The target was an Rrf2 family transcriptional regulator from Haloarculaceae, or possibly a single domain of that protein. The site considered here spanned a helical surface, the neighbouring strands and a loop rich in glycine and proline. The binder was an antibody Fv. All structures described below, and the effects of every sequence change, were computed rather than measured.

Target sequence: MSSIELTPSQKTILQELINLYRESESAVKGEDIASKVDRNPGTIRNQMQSLKALQLVEGVPGPKGGYKPTATAYDTL

Starting Fv: VH: QVQLVQSGAEVKKPGASVKVSCKASGYTFTNSAIHWVRQAPGQGLEWMGYITADYGKTEYNQKFKDRVTMTRDTSTSTVYMELSSLRSEDTAVYYCAREDWFDGDIDYWGQGTLVTVSS VL: DVVMTQSPLSLPVTLGQPASISCRSSQSLLDKNGNNELHWFQQRPGQSPRRLIYKASNRASGVPDRFSGSGSGTDFTLKISRVEAEDVGVYYCSQFLELPLTFGGGTKVEIK

Residues are numbered sequentially along each chain, not by an antibody convention. Binder residues are marked heavy or light, and all others belong to the target. Each candidate was made from, and compared with, the best design up to that point, called the baseline.

In the starting model, CDR-H3 bridged the helices and the loop. Heavy Asp100 and heavy Asp103 formed salt bridges with Arg45, heavy Phe102 lay against the helices, and heavy Trp101 covered Gly59 to Pro61, Gly66 and Tyr67. CDR-H2 met Pro61 and Lys52, while CDR-L3 packed around Pro63.

The effect of heavy Gly104→Asn, in CDR-H3, was to strengthen predicted binding. The glycine had only grazed Lys29. The asparagine hydrogen-bonded to that lysine and to the backbone of Gly62 and Gly65, and packed against Lys29 and Gly65. An amide can both donate and accept hydrogen bonds, which probably suited the exposed backbone of this loop. Elsewhere, light Glu37 gained a salt bridge with Lys29 and light Lys32 a hydrogen bond to Ser26, while heavy Trp101 lost its bond to the Val60 backbone. The change was carried forward.

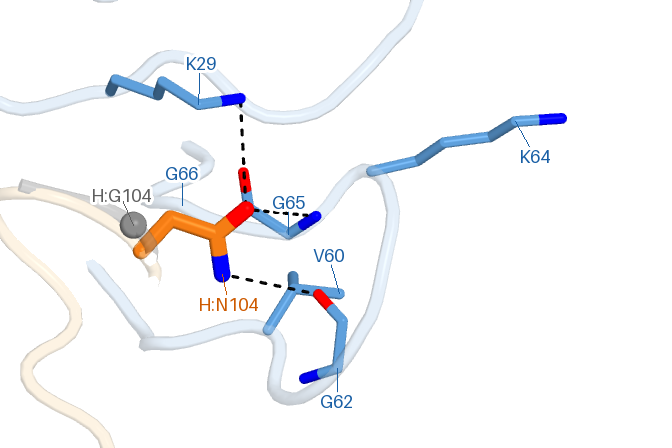
Heavy Gly104→Asn beside target Lys29, Gly62 and Gly65, with the old side chain in gray, the new one in orange and target residues in blue. Here and below, any dashes link polar atoms that lie close in one sampled model; the text counts only contacts that most of the models share.

The computed comparison placed light Leu97→Tyr, in CDR-L3, above the baseline. The leucine had lain at the margin of Pro63 and Lys64, whereas the tyrosine residue hydrogen-bonded to Lys64 through its own backbone. The bond from light Lys32 to Ser26 disappeared. Since the new contact did not involve the ring, the benefit may have come from how the loop was seated. This change was also retained.

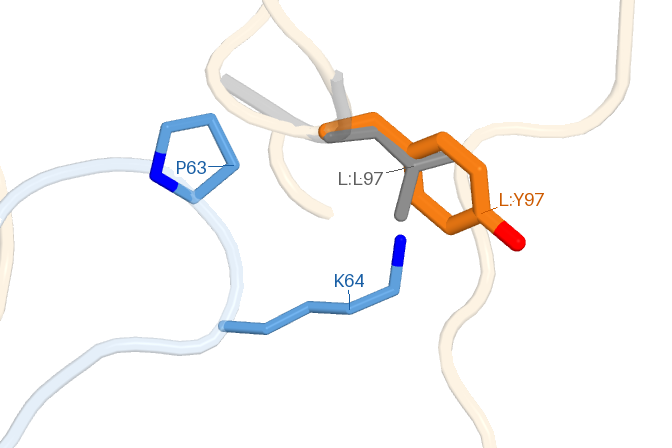
Light Leu97→Tyr near target Pro63 and Lys64.

When heavy Asp100→Lys, in CDR-H3, was set against the baseline, its predicted binding was inferior. The salt bridge with Arg45 was lost, and the lysine found no stable partner. The Fv also shifted: heavy Trp101 left Lys52, Gly59 and Pro61, while heavy Ala33 reached Pro61, heavy Asp54 the Gly59 backbone and heavy Tyr55 the side of Glu58. Replacing an attractive charge with a repulsive one beside Arg45 was the likely cause, and the aspartate was kept.

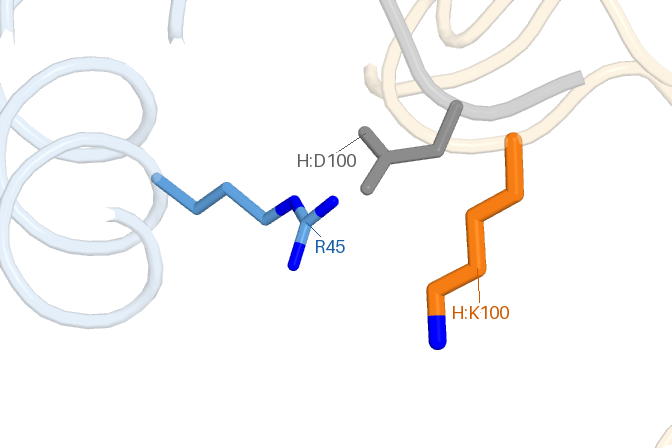
Heavy Asp100→Lys and target Arg45.

If tested, heavy Thr52→Asp would be expected to come out about level with the baseline. Both residues packed on Pro61 from CDR-H2, and new packing of heavy Ala33 on Pro61 and heavy Tyr50 on Gly62 brought no clear advantage. A proline ring offers a carboxylate no partner, so the added charge presumably had little to contribute. The change was not adopted.

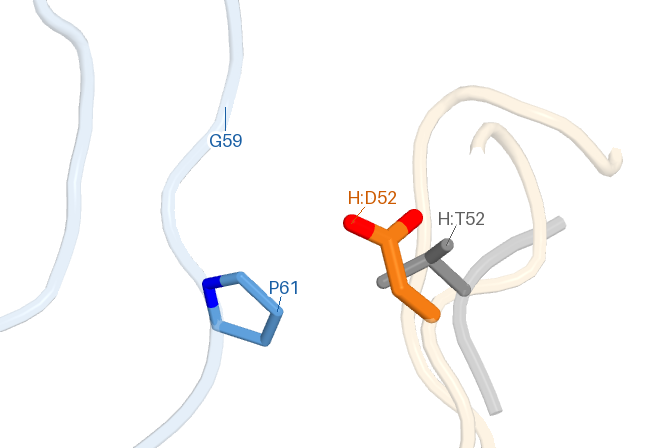
Heavy Thr52→Asp beside target Gly59 and Pro61.

Heavy Asn31→His, in CDR-H1, left predicted binding essentially as it was. The imidazole packed against Gln49 and Lys52, which the asparagine had scarcely reached, but heavy Thr30 lost its backbone hydrogen bond to Lys52. The gain and the loss may have offset each other, and the baseline stood.

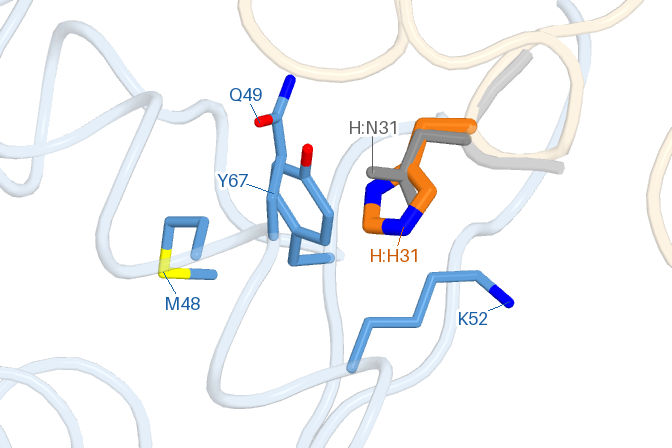
Heavy Asn31→His near target Gln49 and Lys52.

The prediction put heavy Thr28→Asn, also in CDR-H1, on a par with the baseline. The threonine had made only glancing contact with Gln49, and the asparagine made no lasting contact at all. With so little to lose at this peripheral position, a neutral result was reasonable. The threonine remained.

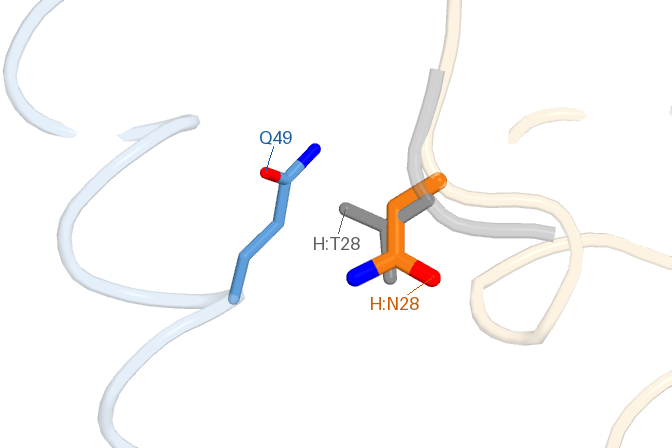
Heavy Thr28→Asn and target Gln49.

Compared with the baseline, light Tyr54→Lys was much the same in modelled binding. This framework tyrosine had hydrogen-bonded to Glu31 in the starting design, but by now it only skirted that residue. The lysine did likewise and formed no salt bridge, which suggested that a complementary charge is of little use unless it engages its partner. It was set aside.

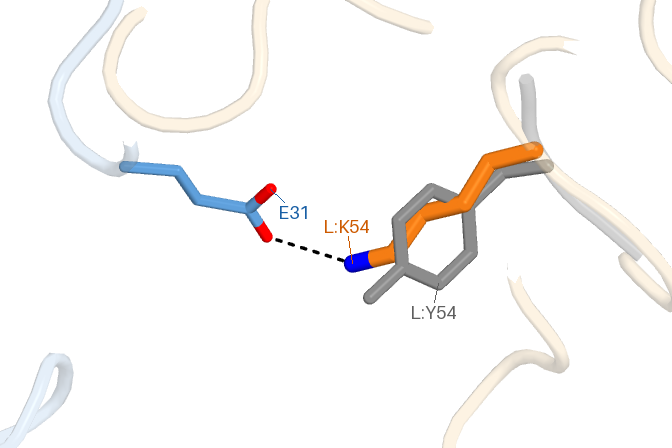
Light Tyr54→Lys near target Glu31.

Heavy Trp101→Ile, in CDR-H3, would be expected to come out ahead of the baseline in a test. The tryptophan had spread over Lys52, Gly59, Val60, Pro61 and Tyr67, of which the isoleucine kept Gly59, Pro61 and Tyr67. Heavy Ala33 now packed on Pro61, heavy Asp54 bonded to the Gly59 backbone, and heavy Tyr55 lay against Glu58. Heavy Phe102 gave up its backbone bond to Gly30 and its packing on Glu31, and heavy Asp103 was no longer close to the like charge of Glu31.

A smaller hydrophobic side chain may have let the neighbouring loops settle while still covering this patch. The same gains in CDR-H1 and CDR-H2 had accompanied heavy Asp100→Lys, however, so they were evidently not sufficient alone. The isoleucine joined the baseline.

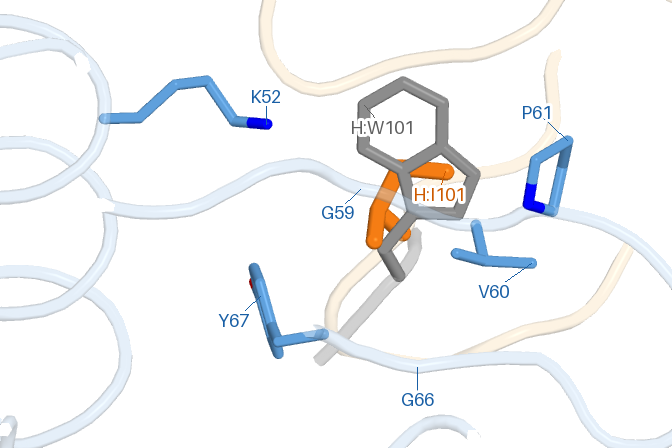
Heavy Trp101→Ile among target Lys52, Gly59, Val60, Pro61 and Tyr67.

At the next position, heavy Phe102→Arg sharply reduced predicted binding. The phenyl ring had packed against Gly30, Pro41, Ile44, Arg45 and Tyr67. The arginine kept only the contact with Arg45, bringing like charges together. Heavy Ile101 also left Tyr67, heavy Asn31 left Gln49, and heavy Asp54 lost its bond to Gly59, although heavy Asn104 gained one to the Val60 backbone. Lost nonpolar packing and charge repulsion probably both contributed, and this candidate could not separate them. The phenylalanine was kept.

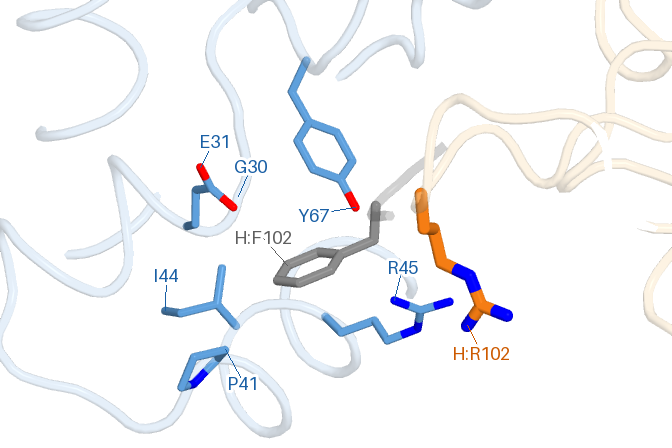
Heavy Phe102→Arg among target Gly30, Pro41, Ile44, Arg45 and Tyr67.

Heavy Thr28→Asn, repeated with heavy Ile101 in place, was again computed to lie level with the baseline. The faint contact with Gln49 vanished as before, and heavy Asn31 picked up packing on Lys52. Position 28 still appeared to matter little, and the change was not retained.

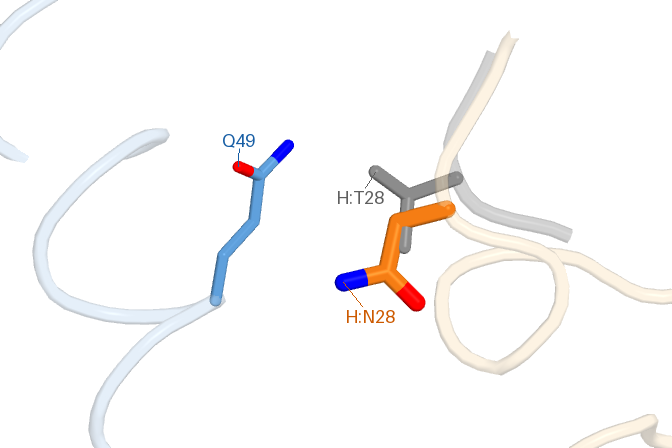
Heavy Thr28→Asn in the heavy Ile101 background, near target Gln49.

Set beside the baseline, heavy Tyr55→Arg, in CDR-H2, was hard to distinguish in predicted binding. The arginine preserved the packing on Glu58 and added a salt bridge to it, but heavy Asp54 lost its bond to the Gly59 backbone. Ion pairs on a protein surface often yield little, because both partners must give up water, and that may have applied here. The tyrosine stayed.

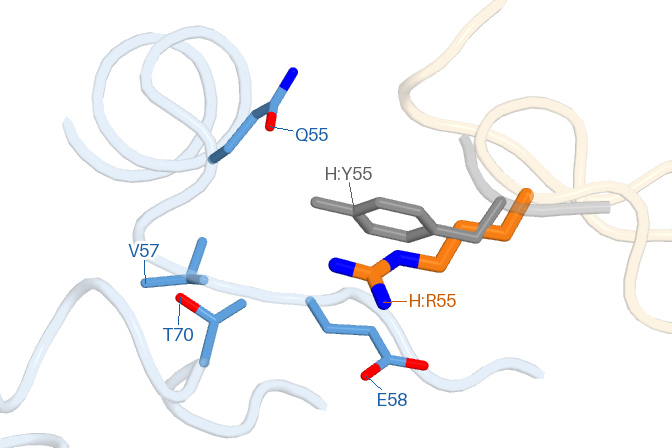
Heavy Tyr55→Arg beside target Glu58.

A test of heavy Asn31→His in the current background would be expected to show little difference from the baseline. The asparagine now packed on Gln49, and the histidine extended that contact to Lys52. With no accompanying loss this time, the result suggested that the extra packing was itself worth little. The change was again left out.

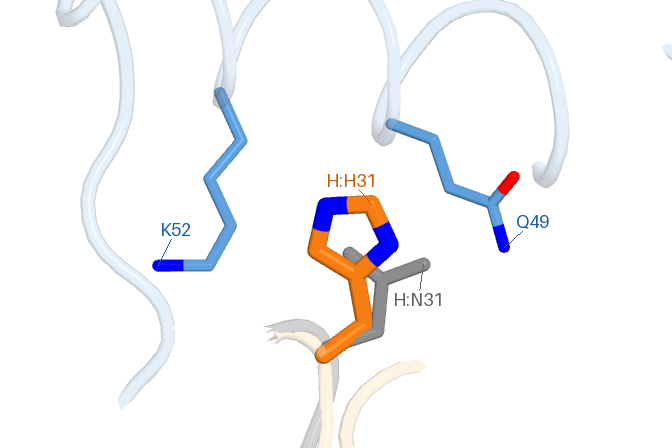
Heavy Asn31→His in the heavy Ile101 background, beside target Gln49 and Lys52.

Heavy Asp100→Glu made no appreciable difference to predicted binding. The longer side chain maintained the salt bridge with Arg45. Taken with the lysine candidate, this implied that negative charge mattered more at this position than exact reach. The baseline kept its aspartate.

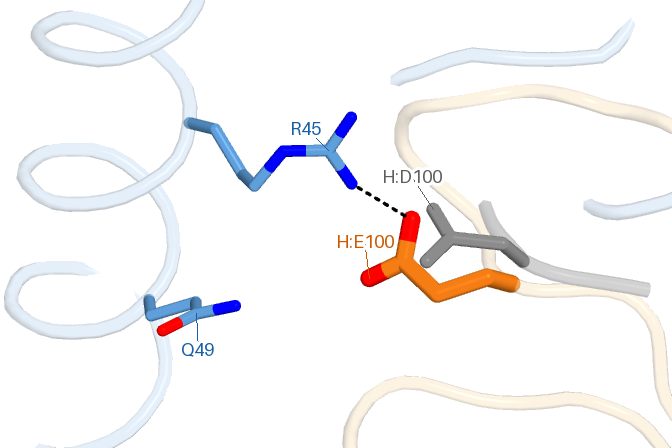
Heavy Asp100→Glu near target Arg45 and Gln49.

The calculation placed light Glu98→Trp, in CDR-L3, alongside the baseline. The glutamate had just brushed Pro63, whereas the indole packed on Lys64. Hydrogen bonds appeared from heavy Phe102, heavy Asn104 and light Lys32 to the backbones of Gly30, Gly65 and Ser24, respectively. Meanwhile, CDR-H2 lost the heavy Asp54 bond to Gly59 and the heavy Tyr55 packing on Glu58, and heavy Lys57 moved away from the like-charged Lys68. Contacts seemed to have been redistributed without net benefit, and the change was not adopted.

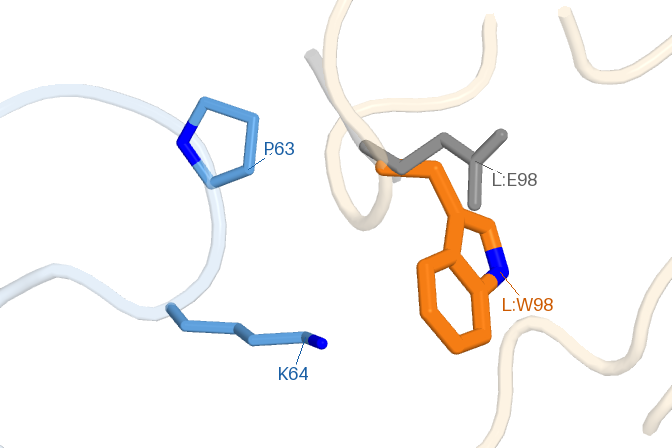
Light Glu98→Trp beside target Pro63 and Lys64.

Against the baseline, heavy Thr30→Arg, in CDR-H1, was comparable in modelled binding. The threonine had by now only a tenuous contact with Lys52. The arginine bonded to that lysine through its own backbone and packed on Lys52 and Ala53, while light Asn33 gained a hydrogen bond to Glu31. These added contacts did not explain the unchanged outcome. The threonine was retained.

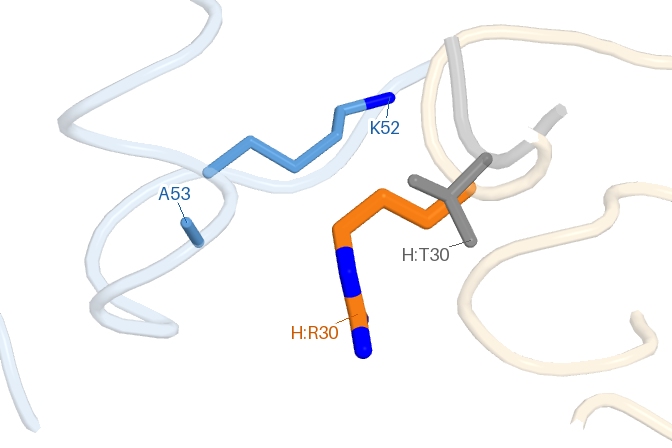
Heavy Thr30→Arg near target Lys52 and Ala53.

Heavy Asn104→Asp would be expected to fall behind the baseline if tested. The aspartate turned the hydrogen bond with Lys29 into a salt bridge, but lost the bond to the Gly62 backbone and the packing on Gly65. A carboxylate resembles an amide in shape but cannot donate a hydrogen bond and is more costly to strip of water. Since glycine had also fared less well here, the asparagine's value probably lay in engaging Lys29 and the loop together. It was kept.

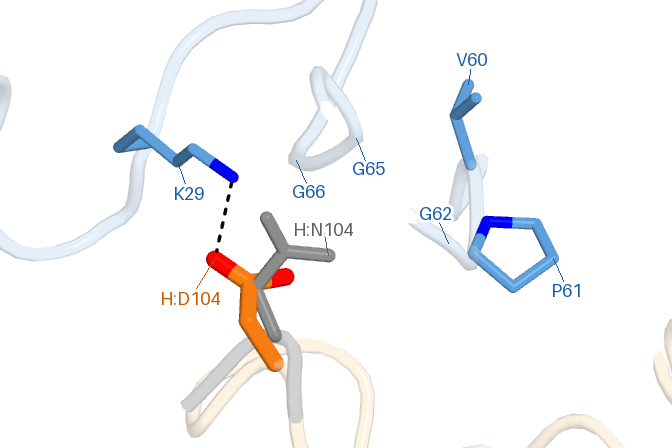
Heavy Asn104→Asp among target Lys29, Gly62 and Gly65.

The best design overall therefore carried heavy Trp101→Ile/Gly104→Asn and light Leu97→Tyr. Its predicted binding was far better than that of the starting Fv, and its interface was modelled with confidence. The light Tyr97 bond to Lys64 was not among its final contacts, leaving the basis of that gain uncertain.

Final Fv: VH: QVQLVQSGAEVKKPGASVKVSCKASGYTFTNSAIHWVRQAPGQGLEWMGYITADYGKTEYNQKFKDRVTMTRDTSTSTVYMELSSLRSEDTAVYYCAREDIFDNDIDYWGQGTLVTVSS VL: DVVMTQSPLSLPVTLGQPASISCRSSQSLLDKNGNNELHWFQQRPGQSPRRLIYKASNRASGVPDRFSGSGSGTDFTLKISRVEAEDVGVYYCSQFYELPLTFGGGTKVEIK

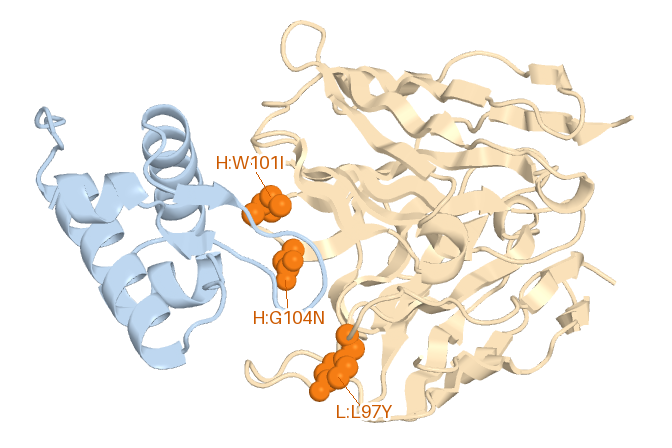
The final complex, with the target in pale blue, the binder in pale orange and the side chains that differ from the start as orange spheres.

Taken together, the predictions favored an interface carried by CDR-H3. They favored an acidic residue at heavy 100, either aspartate or glutamate, to pair with Arg45, and a compact hydrophobic residue such as isoleucine at heavy 101, over Gly59, Pro61 and Tyr67. Heavy 102 was best served by its nonpolar ring against Gly30, Pro41, Ile44 and Tyr67, and heavy 104 by a neutral amide linking Lys29 to the loop backbone. Tyrosine was preferred to leucine at light 97.

Around this core, the model retained salt bridges from heavy Asp103 to Arg45, heavy Asp54 to Lys52 and heavy Lys57 to Glu58, along with packing on Pro63 by light Phe96, Leu99 and Leu101, although none of these binder residues was varied. Extra bulk or charge at the edges of the site brought little predicted benefit. Above all, the predictions argued against positive charge facing Arg45, loss of the nonpolar packing at heavy 102, and trading the loop contacts of heavy 104 for a salt bridge.